Client: The site is a patch of strands and loops where a tyrosine, a proline and a leucine lie among charged side chains. How does a binder cover the greasy parts while satisfying the charges?

Consultant: That is the problem posed by this target, a serine/threonine protein kinase from Streptomyces. Every structure and outcome we discuss is a computed prediction, with no assay behind it.

Client: The target sequence is: MLSSLGLSRSSRTPAGARPDTGPARPGPPEQPRTDSRCGPELSAPQGLEAQTCVLVSEGRTWGRSYYRNTSGRALDAVLTVMGPAGRTVQIRCAVAAGDEPGLCETPRGESAGAPDAYSAVAEFAVPDDEGRLLLRSGSNSPAPAGG

The starting design, an 89-residue minibinder, is: QKKFHFSKTAKKFINGGLEFLKKFLKVLDEIDKMLDSGFDEEEVKKLLREKLGVKDEKEVEKMLENFKDKPFVQFLKNMLKREIKKLEQ

Folding the sequences together gives this model.
Amino acid sequence: MLSSLGLSRSSRTPAGARPDTGPARPGPPEQPRTDSRCGPELSAPQGLEAQTCVLVSEGRTWGRSYYRNTSGRALDAVLTVMGPAGRTVQIRCAVAAGDEPGLCETPRGESAGAPDAYSAVAEFAVPDDEGRLLLRSGSNSPAPAGG
Amino acid sequence: QKKFHFSKTAKKFINGGLEFLKKFLKVLDEIDKMLDSGFDEEEVKKLLREKLGVKDEKEVEKMLENFKDKPFVQFLKNMLKREIKKLEQ
Repeated sequence: MLSSLGLSRSSRTPAGARPDTGPARPGPPEQPRTDSRCGPELSAPQGLEAQTCVLVSEGRTWGRSYYRNTSGRALDAVLTVMGPAGRTVQIRCAVAAGDEPGLCETPRGESAGAPDAYSAVAEFAVPDDEGRLLLRSGSNSPAPAGG
Repeated sequence: QKKFHFSKTAKKFINGGLEFLKKFLKVLDEIDKMLDSGFDEEEVKKLLREKLGVKDEKEVEKMLENFKDKPFVQFLKNMLKREIKKLEQ
């Protein structure tokens, strides 16, 4: 008699059940799926590359910006995630002067609404009195047209 | 705020010219496949030590943690492809 059980619970179980020849072999433990929607990779001539994404996993949504700062100076980054109903979450990150890749991310929030209702924007600026913006990298921005 | 620790050895590969960039890209391609099919930490550590020459255990652990992040791996692969393209121009 088939007892199609698996941890997914819902794999099968049609009426014409036949003897269960053994527990369904679960595949290897799957990592929780993390889906990402990322904008274009952008570069600033002063020496900064970044790409900003909205991430979704296990019913939670948050933002992350990946960067590489080769400008020789530390930068300030502000990452803002805008979600449904005008909800926003913002975080500041210190971007070191090394040329190592890094990231800045917001806390994960419970997902609300459609997945494409979120956007993330990272703004990288020189930490001086004027706060000059070097690069704005968005998850929903179109790729630069011909540069 | 979360910080990535990027290995001194991996940094050498990013800055080490065409051959090194291509080798690093191949390693990231292998890791990326494991992210899709099942991430094997011991196999990734083996790749880091044998292909990238990472000897410091703390570096290996930090790089391992970084490479569990698929979008980060994608960002790095694209960065490496861009650098390779510049050198092959």

All swaps are in the binder, and each variant is compared with the baseline, the best design so far. What about F4L/K11E/F72Y?

Consultant: Phe4 rests on the target's Leu103, Lys11 grazes Glu100, and Phe72 lies against Tyr66 and Pro101. The trio is predicted to be very damaging. No reliable pose emerges, so the smaller side chain, reversed charge and added hydroxyl are all suspects.

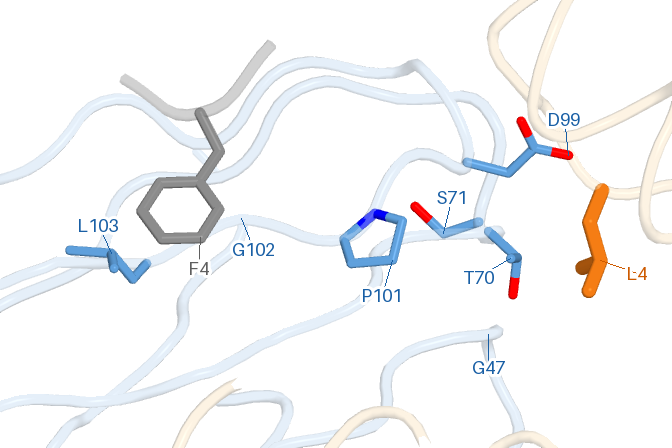
F4L is overlaid on the baseline pose near Pro101, Gly102 and Leu103, with the old side chain gray, the new one orange and target residues blue. In every panel, a dashed line is a polar contact in that particular model; the text counts only contacts that most of the models share.

Client: And K2R/E83W?

Consultant: Lys2 forms a salt bridge with the target's Glu105, while Glu83 sits near the like-charged Glu49. This pair is predicted to weaken binding greatly, leaving the binder's placement uncertain. Arginine keeps the charge and tryptophan removes a possible repulsion, so the old contacts don't explain it.

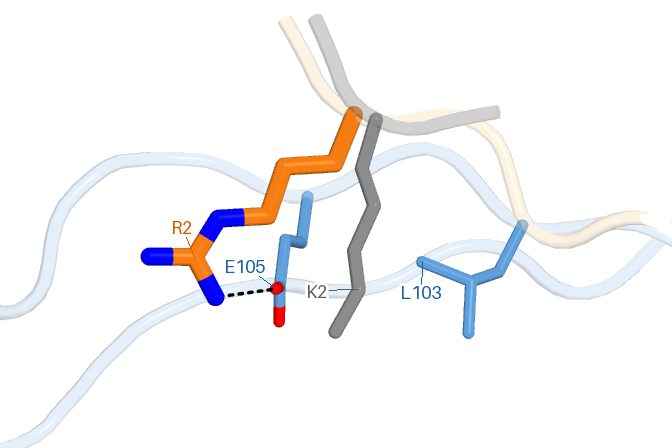
K2R is shown with the target's Leu103 and Glu105.

Client: What does D69Q do alone?

Consultant: Asp69, in a binder loop, pairs with the target's Arg64, and both hydrogen-bonds to Tyr66 and rests against it. The swap is predicted to be severely damaging, with no dependable complex. Glutamine is longer and neutral, so it probably cannot serve both partners.

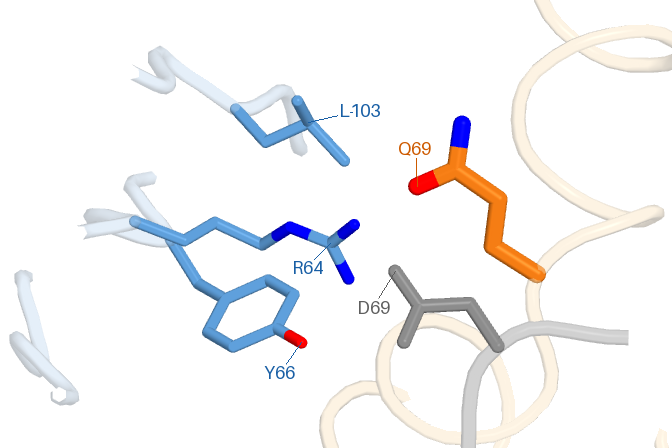
D69Q is shown with the target's Arg64, Tyr66 and Leu103.

Client: How about Q1T/D69S?

Consultant: Gln1 touches the target's Cys93, and Asp69 holds Arg64 and Tyr66. Predicted binding weakens sharply, and the binder finds no convincing position. Serine is short and polar but cannot form the salt bridge, though Thr1 may contribute too.

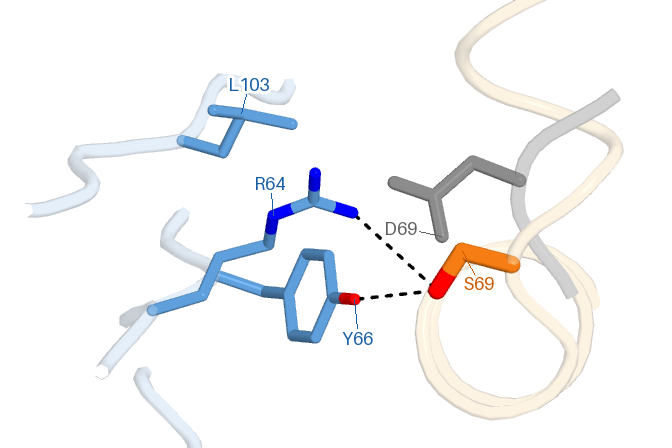
D69S is shown with the target's Arg64, Tyr66 and Leu103.

Client: Take D69R/M79I/E83F.

Consultant: Besides Asp69 and Glu83, this changes Met79, which lies on the target's Arg68 and Pro101 from helix 5. The set is predicted to be highly damaging and yields no trustworthy pose. Arginine facing Arg64 could be repelled, but the three effects can't be separated.

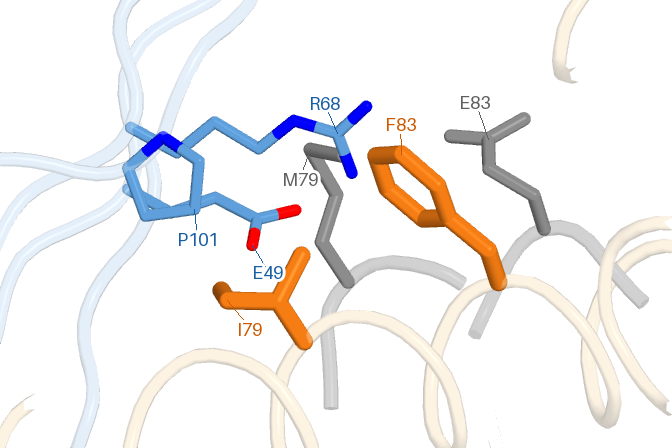
M79I and E83F are shown with the target's Glu49, Arg68 and Pro101.

Client: And D69H?

Consultant: Again, the old partners are the target's Arg64 and Tyr66. Histidine is predicted to weaken binding drastically, with the docking unresolved. Its ring can hydrogen-bond, but presumably cannot replace a compact negative charge.

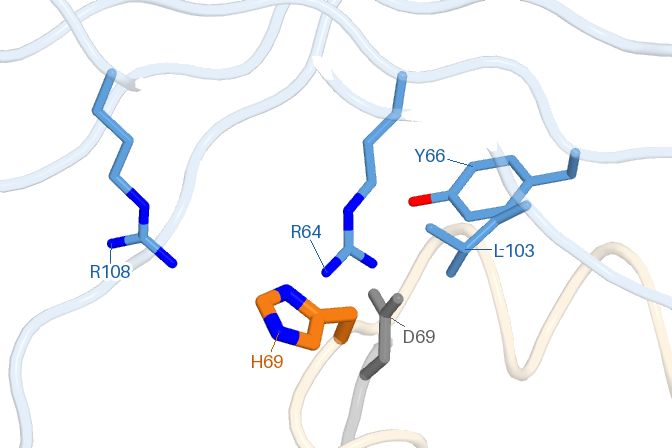
D69H is shown with the target's Arg64, Tyr66 and Arg108.

Client: What happens with F75L?

Consultant: Phe75, on helix 5, spreads over the target's Glu41, Ala50, Gln51, Tyr66 and Tyr67. Leucine is predicted to be very damaging, and no credible arrangement remains. Being hydrophobic seems insufficient here: a broad, flat ring probably covers strands that leucine cannot span.

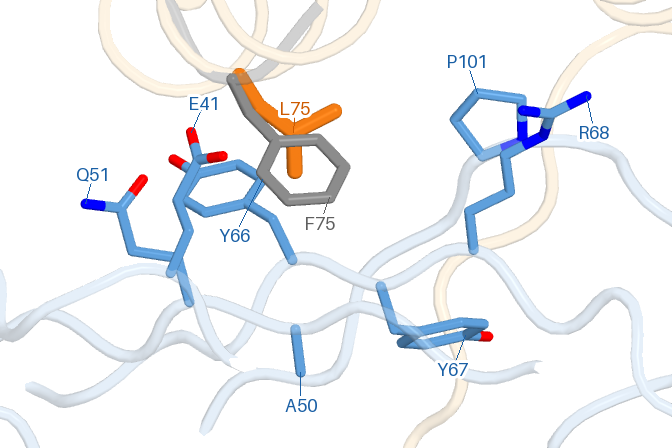
F75L is overlaid on the baseline pose among Glu41, Ala50, Gln51, Tyr66 and Tyr67.

Client: What about P71F?

Consultant: Pro71, also on helix 5, leans on the target's Tyr66. The swap is predicted to weaken binding. Phe71 touches Ser36 as well as Tyr66, and the binder's Ile14 reaches Pro101. The added contacts don't explain the loss, though a bulky ring may suit the polar serine poorly.

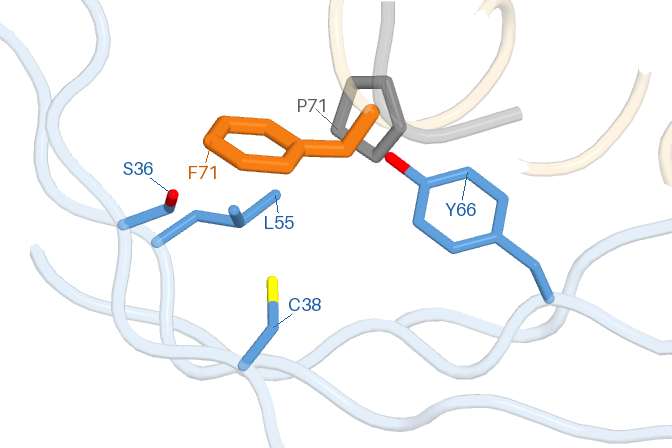
P71F is shown with the target's Ser36, Cys38, Leu55 and Tyr66.

Client: How does K2Y/M79E fare?

Consultant: Lys2 pairs with the target's Glu105, and Met79 covers Arg68 and Pro101. Together the swaps are predicted to do heavy damage, leaving no well-defined complex. One gives up a salt bridge and the other puts charge in a nonpolar contact, and either could matter.

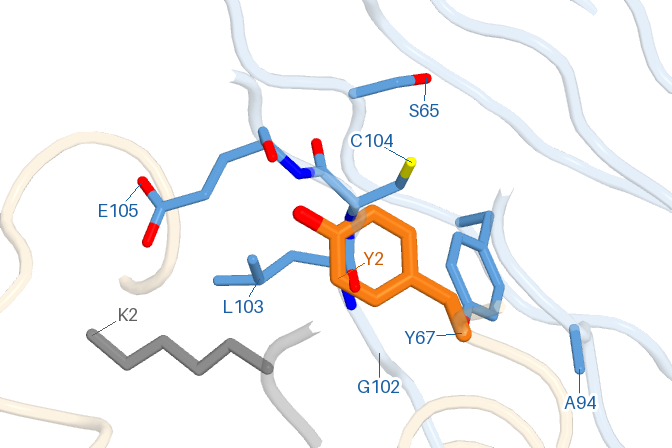
K2Y is overlaid on the baseline pose near Leu103, Cys104 and Glu105.

Client: And P71N?

Consultant: Pro71 offers only its contact with the target's Tyr66. Asparagine is predicted to strengthen binding greatly, and this becomes the baseline. Asn71 keeps that contact, touches Cys53 and hydrogen-bonds to Ser36. The small amide likely gives the serine a partner that neither proline nor phenylalanine can offer.

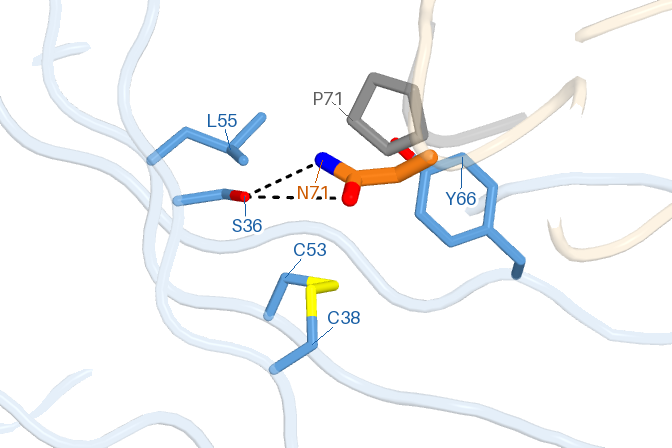
P71N is shown with the target's Ser36, Cys53 and Tyr66.

Client: From there, what does D32E/E83D do?

Consultant: Asp32, on helix 2, has no lasting target contact, and Glu83 now forms a salt bridge with the target's Arg68. The pair is predicted to be tolerated, with essentially no change, so the baseline stays. Asp83 keeps the bridge, suggesting either acid can reach. Glu32 remains uninvolved, and the binder's Lys2 stops resting on Glu105.

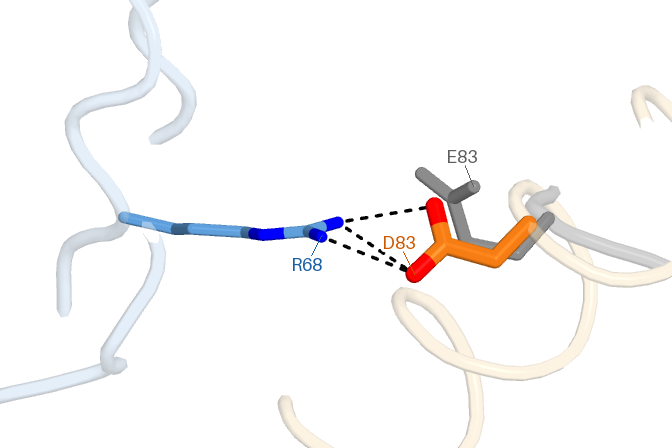
E83D is shown with the target's Arg68.

Client: And N15K/L48F/E83D?

Consultant: Asn15 on helix 1 and Leu48 on helix 3 have no regular target partners, while Glu83 pairs with Arg68. The combination is predicted to be advantageous, and all three carry forward. Lys15 hydrogen-bonds to the target's Gly98 backbone and touches Asp99, Asp83 keeps its bridge, and Phe48 stays uninvolved. Elsewhere on the binder, Lys11 settles against Glu100, Arg82 nears the like-charged Arg68, and Lys2 leaves Glu105. Lysine reaching an acidic loop is a plausible reason, though no variant isolates it.

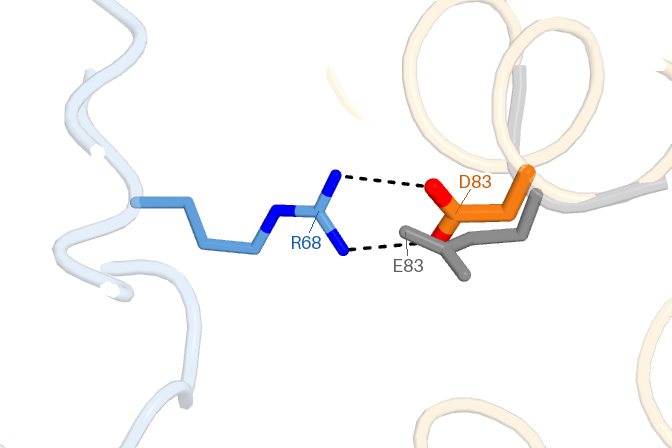
E83D is shown beside the target's Arg68 in this variant.

Client: What about D69E/N71P?

Consultant: Asp69 engages the target's Arg64 and Tyr66, and Asn71 engages Ser36 and Tyr66. A large weakening of binding is predicted. Glu69 keeps the salt bridge but loses Tyr66, while Pro71 touches Ser36 and Tyr66 without a hydrogen bond. The binder's Lys2 regains Glu105, and Asn78 no longer rests on Glu41. The two lost hydrogen bonds may share the blame.

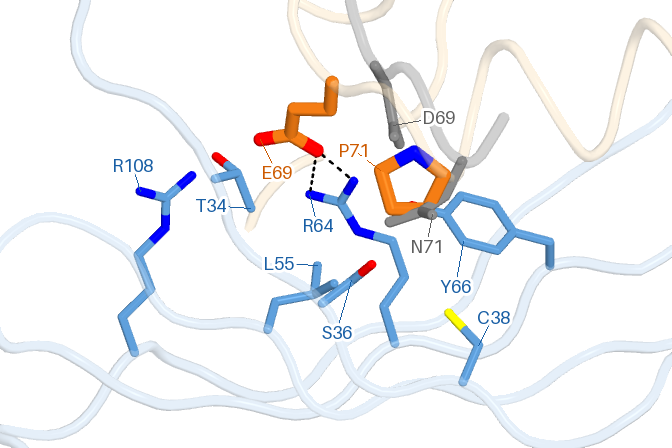
N71P and D69E are shown with the target's Ser36, Arg64 and Tyr66.

Client: How does F6G/K15S/L76I turn out?

Consultant: Phe6, in a loop, and Leu76, on helix 5, both touch the target's Pro101, while Lys15 reaches Gly98 and Asp99. This variant is predicted to be damaging. Ile76 keeps Pro101, but Gly6 and Ser15 hold nothing consistently. The binder shifts, its Phe4 leaving Gly102 and Leu103 and its Lys11 lifting off Glu100. The shortened side chains probably loosen its grip on that loop.

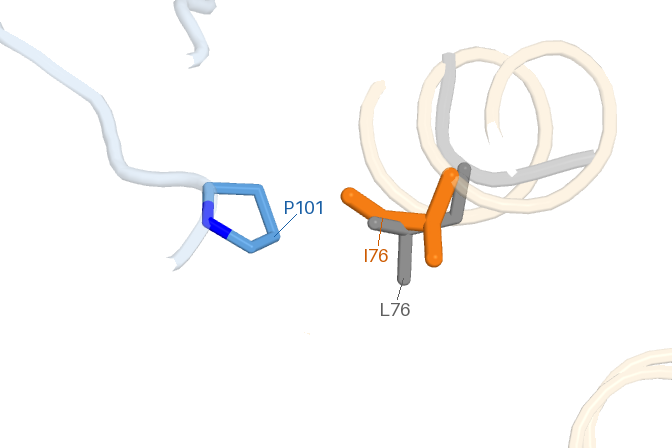
L76I is shown with the target's Pro101.

Client: And F6L/L21K?

Consultant: Phe6 sits on the target's Pro101, and Leu21, on helix 2, has no persistent partner there. The pair is predicted to strengthen binding and becomes the baseline. Leu6 still covers Pro101, so a ring appears unnecessary. Lys21 lies near the like-charged Arg68, while the binder's Arg82 no longer does. These contacts don't clearly account for the gain.

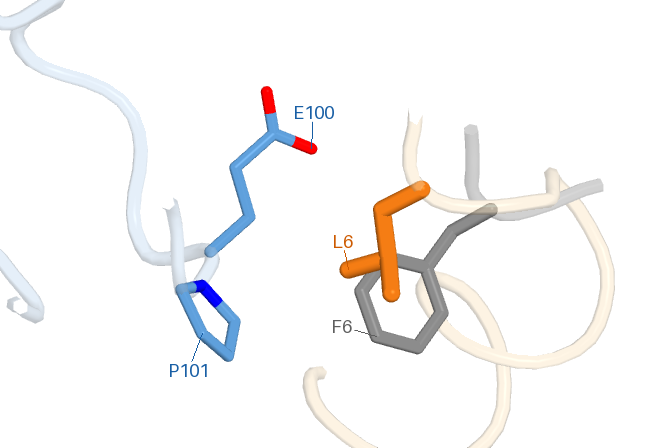
F6L is shown with the target's Glu100 and Pro101.

Client: Consider F4M/N71D/F75A.

Consultant: Phe4 covers the target's Gly102 and Leu103, Asn71 bonds to Ser36, and Phe75 has extended its patch to Glu49 and Arg68. The swaps are predicted to be severely damaging, with no believable pose. Losing the ring at 75 fits the leucine result, although the other two may add to it.

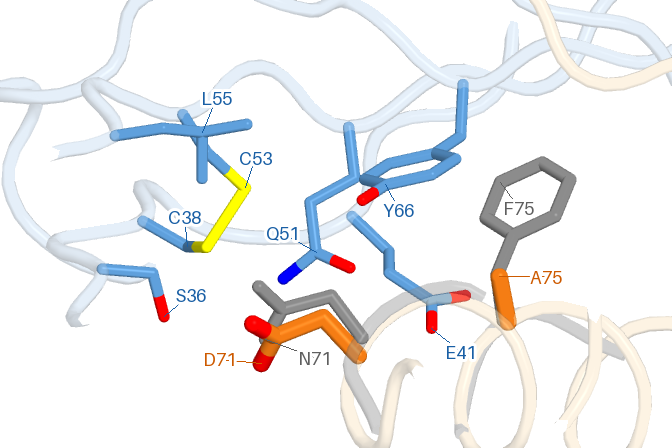
F75A and N71D are overlaid on the baseline pose near Ser36, Glu41, Gln51 and Tyr66.

Client: What about K11H/K21D/M79E?

Consultant: Lys11 forms a salt bridge with the target's Glu100, Lys21 is near Arg68, and Met79 lies on Arg68 and Pro101. Binding is predicted to weaken substantially. The binder moves, His11 touches Glu100 without the bridge, and Asp21 has no steady partner. Glu79 pairs with Arg68 but leaves Pro101 and crowds the acidic Glu41 and Glu49, costs that may outweigh its new bridge.

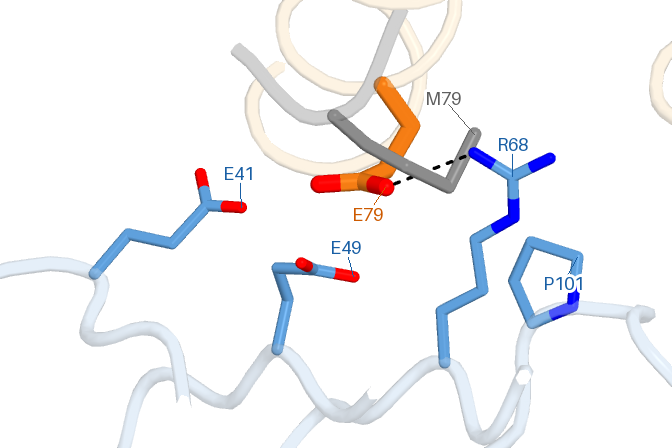
M79E is shown with the target's Glu41, Glu49, Arg68 and Pro101.

Client: And M79K?

Consultant: Met79 again starts against the target's Arg68 and Pro101. Lysine is predicted to be strongly damaging. It touches Arg68 and forms a salt bridge with Glu49, but abandons Pro101, and the binder's Asn78 loses its hydrogen bond to Glu41. With both charges nearby, a neutral, flexible chain that reaches the proline seems the better fit.

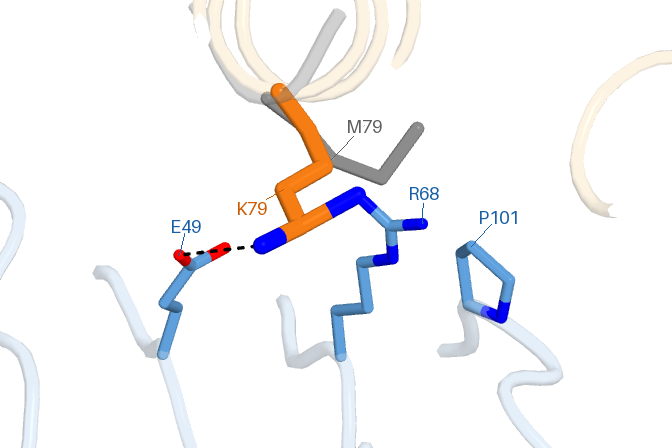
M79K is shown with the target's Glu49, Arg68 and Pro101.

Client: Which design comes out best overall?

Consultant: The one carrying F6L/N15K/L21K/L48F/P71N/E83D. It is predicted to bind far better than the start, with a confidently modelled interface.

Its sequence is: QKKFHLSKTAKKFIKGGLEFKKKFLKVLDEIDKMLDSGFDEEEVKKLFREKLGVKDEKEVEKMLENFKDKNFVQFLKNMLKRDIKKLEQ

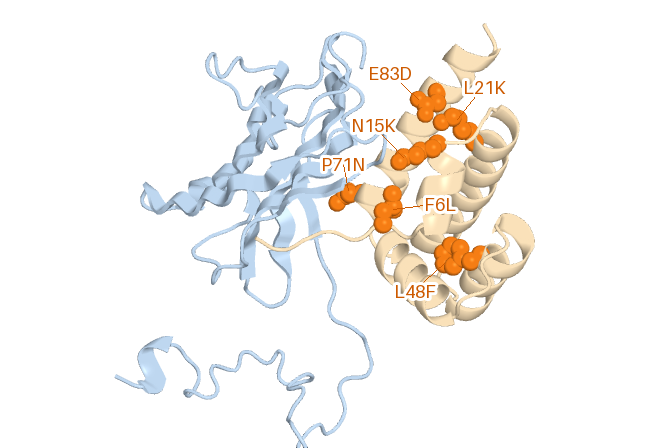
The final complex is shown with the target pale blue, the binder pale orange and the side chains that differ from the start as orange spheres.

Client: So what does this target want from a binder?

Consultant: The predictions favor a nonpolar center with closely fitted polar edges. On the binder, Phe75 spans the strands, Phe72 covers the target's Tyr66 and Pro101, and Leu6, Ile14, Leu76 and Met79 also gather on Pro101. Phe4 lies over Gly102 and Leu103.

At the edges, they favor a short acid, Asp69, for the target's Arg64 and Tyr66, and a small amide, Asn71, for Ser36, the clearest single gain. The binder's Lys11 and Lys15 both end up paired with Glu100. Asn78 bonds to Glu41, Arg82 pairs with Glu41 and Glu49, and either acid at 83 can meet Arg68, though these roles are not tested singly.

The predictions argue against replacing Asp69, shrinking Phe75, putting proline or phenylalanine at 71, or placing a charge at 79, even one that gains a salt bridge.